# Fitting an antibody to a winged helix-turn-helix domain

An arginine on a helix, with a glutamate right beside it, marks the site this antibody Fv is modelled against. The target is a winged helix-turn-helix domain-containing protein from Pseudomonadota. No experiments stand behind these structures or outcomes; all are computed predictions.

Target: MSEIIGTNAGTIWRYLDKHGPTTVAKLIRETGVDEKTIQRSIGWLAQEDKVTIELVNRAETIALK

Starting binder: VH: QVQLQQSGAELVRAGSSVKMSCKASGYTFTNYLMNWVKQRPGQGLEWIGYINPKNGETSYNEKFKGKTTLTVDRSSSTAYMQLRSLTSEDAAVYFCARENLLLLLGVDEKTISWGQGTTLTVSS VL: DIQMTQTTSSLSASLGDRVTISCRASQDIIRFLNWYQQKPDGTVKLLIYYASSLASGVPSRFSGSGSGTDYSLTISNLEHEDIATYFCQQDTGGRWTFGGGTKLEIK

Here is the predicted structure of the unmutated complex.
Amino acid sequence: MSEIIGTNAGTIWRYLDKHGPTTVAKLIRETGVDEKTIQRSIGWLAQEDKVTIELVNRAETIALK
Amino acid sequence: QVQLQQSGAELVRAGSSVKMSCKASGYTFTNYLMNWVKQRPGQGLEWIGYINPKNGETSYNEKFKGKTTLTVDRSSSTAYMQLRSLTSEDAAVYFCARENLLLLLGVDEKTISWGQGTTLTVSS
Amino acid sequence: DIQMTQTTSSLSASLGDRVTISCRASQDIIRFLNWYQQKPDGTVKLLIYYASSLASGVPSRFSGSGSGTDYSLTISNLEHEDIATYFCQQDTGGRWTFGGGTKLEIK
Repeated sequence: MSEIIGTNAGTIWRYLDKHGPTTVAKLIRETGVDEKTIQRSIGWLAQEDKVTIELVNRAETIALK
Repeated sequence: QVQLQQSGAELVRAGSSVKMSCKASGYTFTNYLMNWVKQRPGQGLEWIGYINPKNGETSYNEKFKGKTTLTVDRSSSTAYMQLRSLTSEDAAVYFCARENLLLLLGVDEKTISWGQGTTLTVSS
Repeated sequence: DIQMTQTTSSLSASLGDRVTISCRASQDIIRFLNWYQQKPDGTVKLLIYYASSLASGVPSRFSGSGSGTDYSLTISNLEHEDIATYFCQQDTGGRWTFGGGTKLEIK
């Protein structure tokens, strides 16, 4: 498993813990990480049952469980 | 001290192109997003897009795709915006705005610093 | 696109007054709302982020509130330096959309 994906998954988790539900586009903006890497890191968190992924107003929105 | 020094006022013919600059100093250029915003006289603010100077990635407002190109020169810490095929609708003040990335533990304050603006006038 | 509406385009108030500027989003923006001040000389600065968090260096007489679609900026104890236009802005989807602005004059 890529160290980069794991590191960014941790960053995303901490962001969600502090700021609550957040769109994928916002996560890309706030992390400065490319979309492919962000999506893979979200996938890591989802596989570990750490987040929910829902469409809110046509925006893919990520929240901690 | 963070400074965003934008290039001077432009008077440009309709149909031609213009490239304006935003020179950054007082911070690590590649650690922050650079946004561009349009303001026509007496009107509100309209977001054009951003560029991530670290990797060159851009995100554009759909309205400005095809009209604008955002670039950076990392060696001079300068962001550029090119507008093509100018019309009277492009006459406006254009701002660059530096946006922090909330990447680090213990850093949770949002900061957005604005340049002074560049006035574009379009002649027929 | 998420539309941001500031129904009050201008306000006039006295020094020392308390004013509230409203901003409504066309859909839930989950408190991803910022407030900016644009001085008459054109300079722009961030006042409030995430609906209610005060930006660094901004006086505590500025405050923000709201959730969902309805947000407000409150300015207490108005000072002459508060003459400006105030804009709300959402940033939920990686895009910024701004309200039309509310111009504040002080008598």

Numbering runs sequentially along each chain. Binder residues are labelled heavy or light, and unlabelled ones belong to the target, including that arginine, R29, and its neighbor E30. Each variant is compared with the baseline, the best design so far.

## 1. Light 28 and 50

What would you expect light D28->E and light Y50->N to do to binding? Probably nothing, the prediction says.

Light 28, in CDR-L1, keeps its backbone hydrogen bond to N57. In CDR-L2, the tyrosine's bond to the H19 backbone gives way to an asparagine bond to H19, plausibly an even trade.

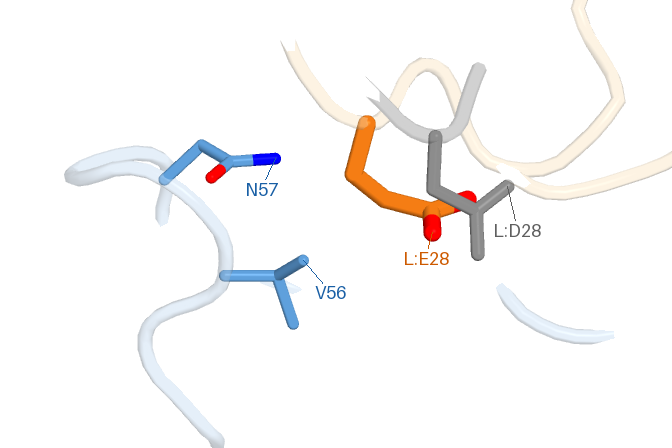
Light D28->E near V56 and N57, with the old side chain gray, the new one orange and target residues blue. In every panel, a dashed line is a polar contact in that particular model; the description keeps to bonds found in a majority of the models.

## 2. Heavy 33, 52 and 103, light 93

With heavy L33->I, heavy N52->D, heavy L103->V and light G93->P, does predicted binding drop? Yes, it drops.

Previously, heavy L33 rests against R29, heavy N52 bonds to the G32 backbone, heavy L103 meets E30 and T31, and light G93 grazes T23, A25 and K26. The variant has no reliable pose, and no single edit can be blamed.

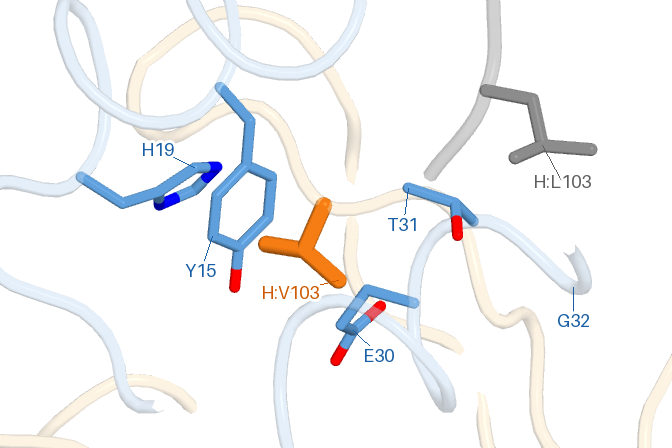
Heavy L103->V laid onto the earlier pose, near Y15, E30 and T31.

## 3. Light 30

Which direction does predicted affinity move with light I30->L? Sharply upward, giving a new baseline.

In CDR-L1, isoleucine only brushes P21, while leucine also brushes T22, T23 and T61. Elsewhere, heavy L104 gains a backbone-to-backbone hydrogen bond with E30. Moving the side chain's branch outward may let the whole binder seat better.

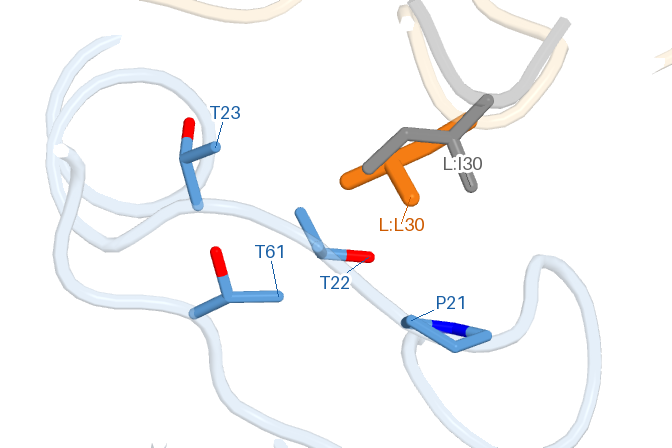
Light I30->L near P21, T22, T23 and T61.

## 4. Heavy 50 and light 50

How would binding shift if the binder took on heavy Y50->W and light Y50->W? It is predicted to stay about level, so the baseline stands.

Heavy 50, in CDR-H2, goes from lying against R29 to skimming it. Light 50 loses its hydrogen bond but still leans on H19. The larger rings seem tolerated as a pair.

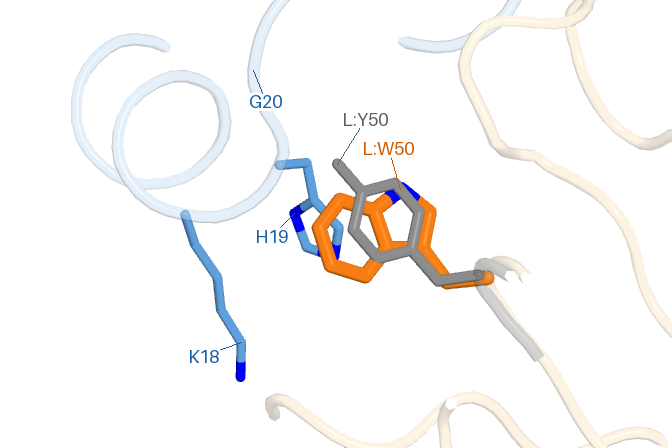
Light Y50->W near K18, H19 and G20.

## 5. Light 50

What would you expect from light Y50->L alone? It probably weakens predicted binding.

Leucine still touches H19 but loses the hydrogen bond. Tryptophan lacks that bond too, so a flat ring may compensate against the histidine in a way leucine cannot.

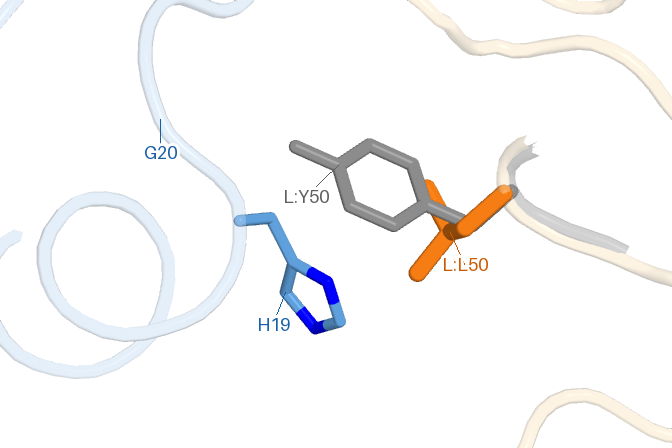
Light Y50->L near H19 and G20.

## 6. Heavy 50 and 103

Judge the variant with heavy Y50->E and heavy L103->Q: does binding drop? Yes, it is predicted to drop steeply.

The edits remove a ring from R29 and a CDR-H3 leucine that contacts T11, Y15, E30 and T31. Glutamate might seem a natural partner for arginine, but no dependable pose emerges to show such a pairing.

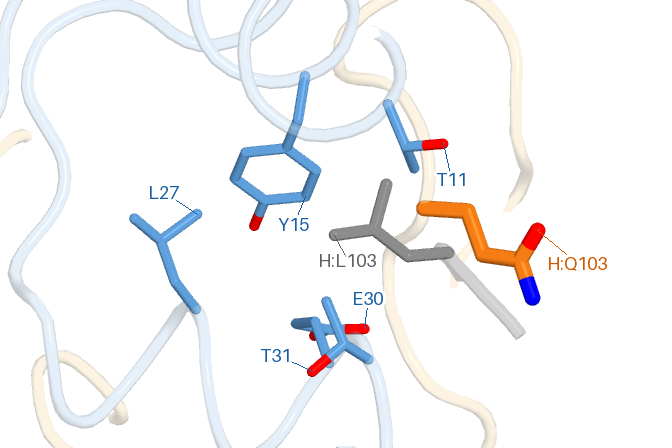
Heavy L103->Q laid onto the earlier pose, near T11, Y15, E30 and T31.

## 7. Heavy 50 and 102, light 27 and 32

Where does predicted affinity go with heavy Y50->Q, heavy L102->R, light Q27->N and light F32->L? Far downward.

In the baseline, heavy Y50 covers R29, heavy L102 meets Y15 and E30, light Q27 touches N57, and light F32 spans Y15, T22 and K26. Losing two aromatic faces could be costly, but the pose is too uncertain to say.

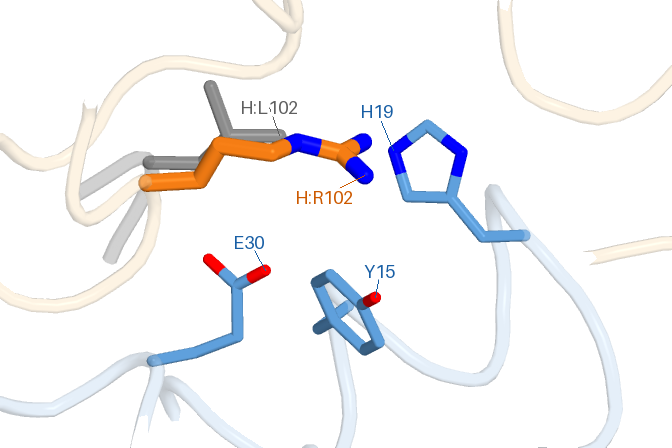
Heavy L102->R near Y15, H19 and E30.

## 8. Light 94

How would binding shift with light G94->D? It is predicted to strengthen, and the edit joins the baseline.

This CDR-L3 position keeps its backbone hydrogen bond to R29, and heavy L33 settles against that arginine. Negative charge nearby may help, though no new salt bridge appears.

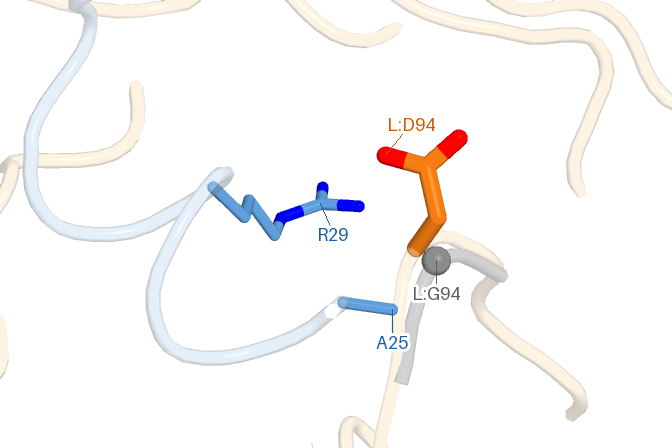
Light G94->D near A25 and R29.

## 9. Heavy 101, 102 and 105, light 96

What should heavy L101->F, heavy L102->V, heavy L105->A and light W96->S do to binding? The prediction is that they strengthen it, and all four carry forward.

Heavy 101 extends its reach from E30 to T31 and G32. Heavy 102 gives up Y15 but bonds backbone to backbone with E30, while heavy 105 has no steady contact either way. Light 96 swaps packing against R29 for a hydrogen bond to it.

Nearby, light G93 gains a backbone bond to R29 and light D94 meets A25. However, light D91 nears the like-charged E30, heavy L33 and N35 release R29, and heavy L104 loses its E30 bond. Credit belongs to the set.

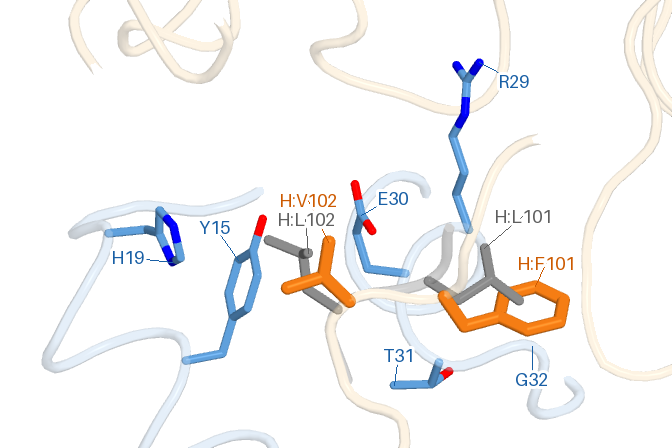
Heavy L101->F and heavy L102->V near E30, T31 and G32.

## 10. Light 92 and 95

Does predicted binding drop with light T92->L and light R95->T? No, it holds steady, and neither edit is kept.

Light 92 retains its backbone bond to T23 and adds packing there. Light 95 goes from grazing R29 to bonding with it through the backbone. These extra contacts bring no evident gain.

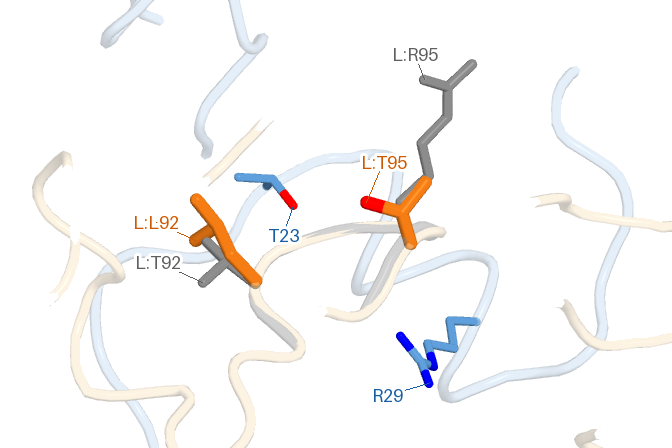
Light T92->L and light R95->T near T23 and R29.

## 11. Light 27 and 89

Which way does predicted affinity move with light Q27->H and light Q89->D? Nowhere much; the baseline stays put.

Histidine adds a hydrogen bond to the existing contact with N57, while light 89 loses its faint touch on R29. Both changes may be too peripheral to matter.

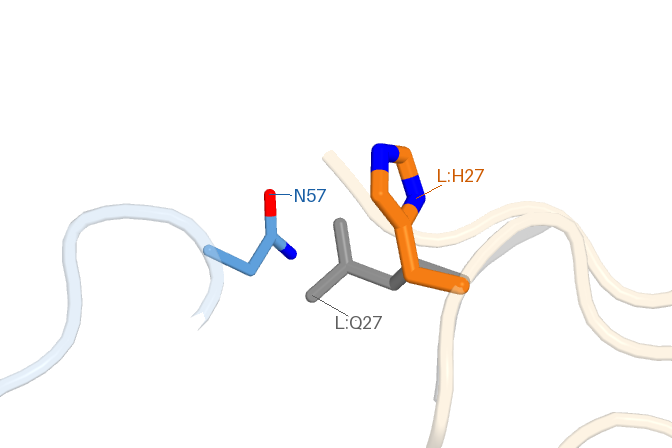
Light Q27->H near N57.

## 12. Heavy 109 and light 50

How would binding respond to heavy E109->P and light Y50->F? It is predicted to strengthen, and both enter the baseline.

Phenylalanine stays against H19 without the tyrosine's hydrogen bond. Heavy 109 has no steady contact before or after, and heavy D108 loses its salt bridge with K18. The contacts do not explain the gain; proline may stiffen CDR-H3, but neither edit is tested alone.

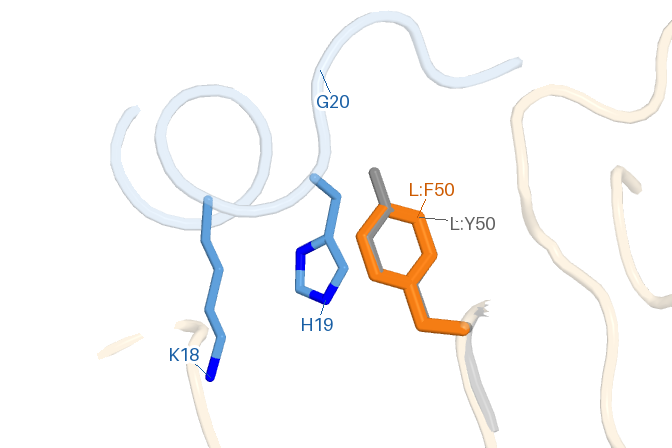
Light Y50->F near K18, H19 and G20.

## 13. Light 50

What would you expect light F50->L to do? Probably weaken binding, according to the prediction.

Both side chains touch H19, and no hydrogen bond is at stake, which points to the ring itself. Asparagine's earlier tolerance suggests a polar bond can stand in for a ring, whereas leucine offers neither.

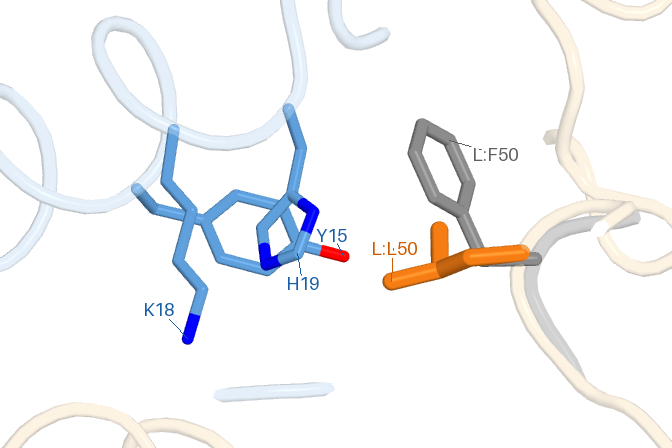
Light F50->L near Y15, K18 and H19.

## 14. Heavy 106

Judge heavy G106->S: does predicted binding drop? Yes, by a large margin.

This CDR-H3 glycine lies lightly against T11, Y15 and H19. With serine, those contacts vanish and the pose shifts. The loop may need glycine's flexibility, or have no room for a side chain.

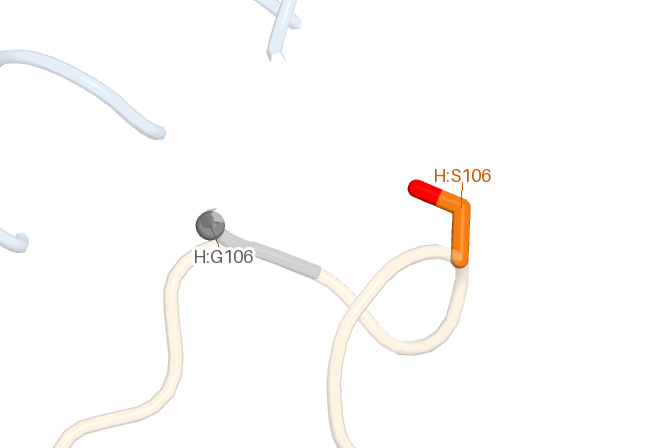
Heavy G106->S, with the old binder laid onto the new pose.

## 15. Heavy 105 and 106

Which direction does predicted affinity take with heavy A105->K and heavy G106->F? Steeply downward.

Heavy A105 had brushed R14, and now neither position holds a steady contact. The pose moves, and light G93 and S96 lose their bonds to R29. Given the serine result, losing glycine may be cause enough.

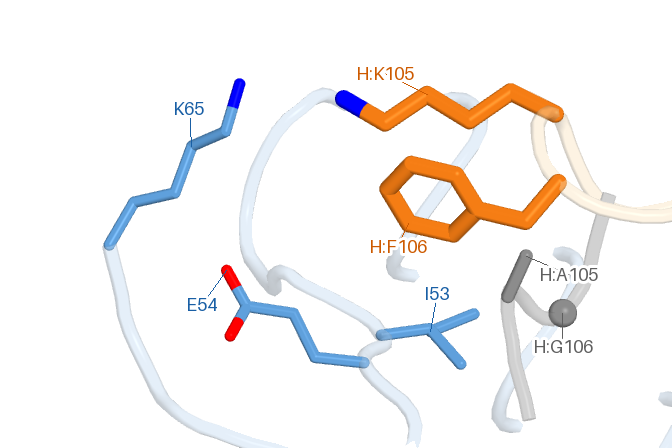
Heavy G106->F and heavy A105->K near I53, E54 and K65, with the old binder laid onto the new pose.

## 16. Heavy 35 and 50, light 28 and 89

How would binding shift with heavy N35->D, heavy Y50->D, light D28->V and light Q89->Y? It is predicted to weaken greatly.

In the baseline, heavy N35 again bonds to R29 and heavy Y50 lies against it, while light D28 and Q89 skim N57 and R29 respectively. The variant has no trustworthy pose. Every variant lacking a ring at heavy 50 fares this way, though always alongside other edits.

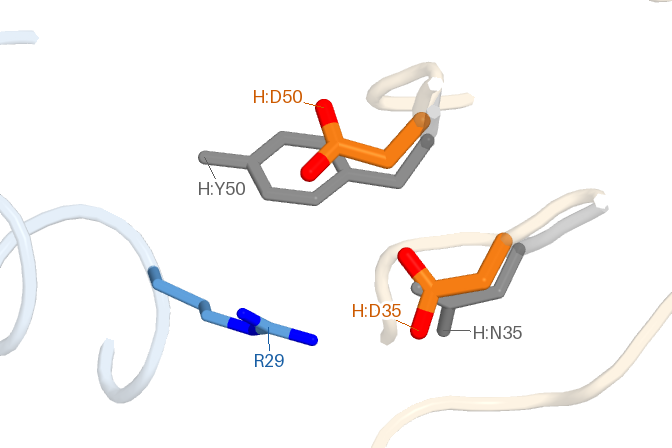
Heavy Y50->D and heavy N35->D laid onto the earlier pose, near R29.

## 17. Heavy 103

What would you expect heavy L103->Q to do by itself? Probably nothing to predicted binding, so leucine stays.

Either residue only grazes T11. This hints that heavy Y50->E drove the loss in variant 6, although heavy L103 was more engaged in that baseline.

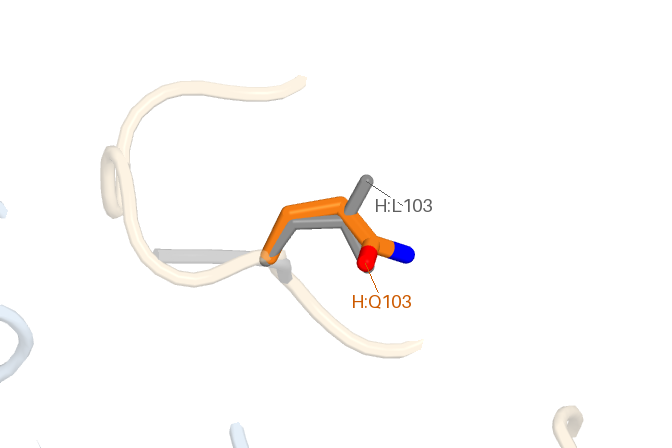
Close-up of heavy L103->Q.

## What this target wants

The best design is variant 12, predicted to bind far better than the start, with a confidently modelled interface. It carries heavy L101->F, L102->V, L105->A and E109->P, plus light I30->L, Y50->F, G94->D and W96->S.

Its sequence: VH: QVQLQQSGAELVRAGSSVKMSCKASGYTFTNYLMNWVKQRPGQGLEWIGYINPKNGETSYNEKFKGKTTLTVDRSSSTAYMQLRSLTSEDAAVYFCARENFVLLAGVDPKTISWGQGTTLTVSS VL: DIQMTQTTSSLSASLGDRVTISCRASQDILRFLNWYQQKPDGTVKLLIYFASSLASGVPSRFSGSGSGTDYSLTISNLEHEDIATYFCQQDTGDRSTFGGGTKLEIK

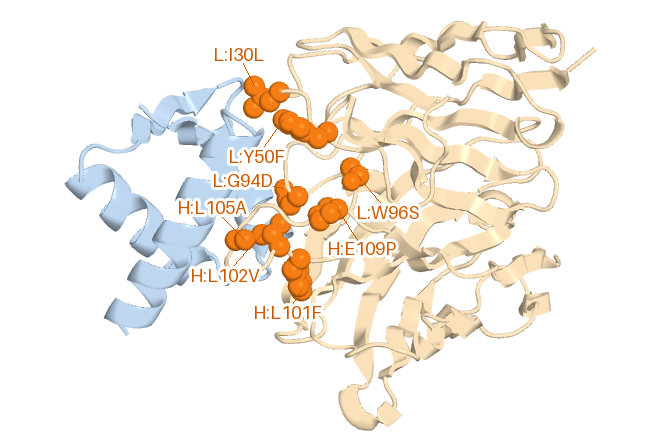
The final complex, with the target pale blue, the binder pale orange and side chains that differ from the start as orange spheres.

The predictions favor surrounding R29 with mixed chemistry: packing from heavy L33 and an aromatic at heavy 50, a salt bridge from heavy E99, and hydrogen bonds from heavy N35, light S96 and the backbones of light G93 and D94. Hydrophobic heavy F101 and V102 cover E30 and T31, while heavy K110 pairs with E30 and light D91 with K26.

They also favor leucine at light 30, aspartate at light 94, a ring at light 50 against H19, and light F32 left in place over Y15, T22 and K26. They argue against leucine at light 50, against replacing heavy G106 and, less certainly, against trading the heavy 50 ring for an acid or amide.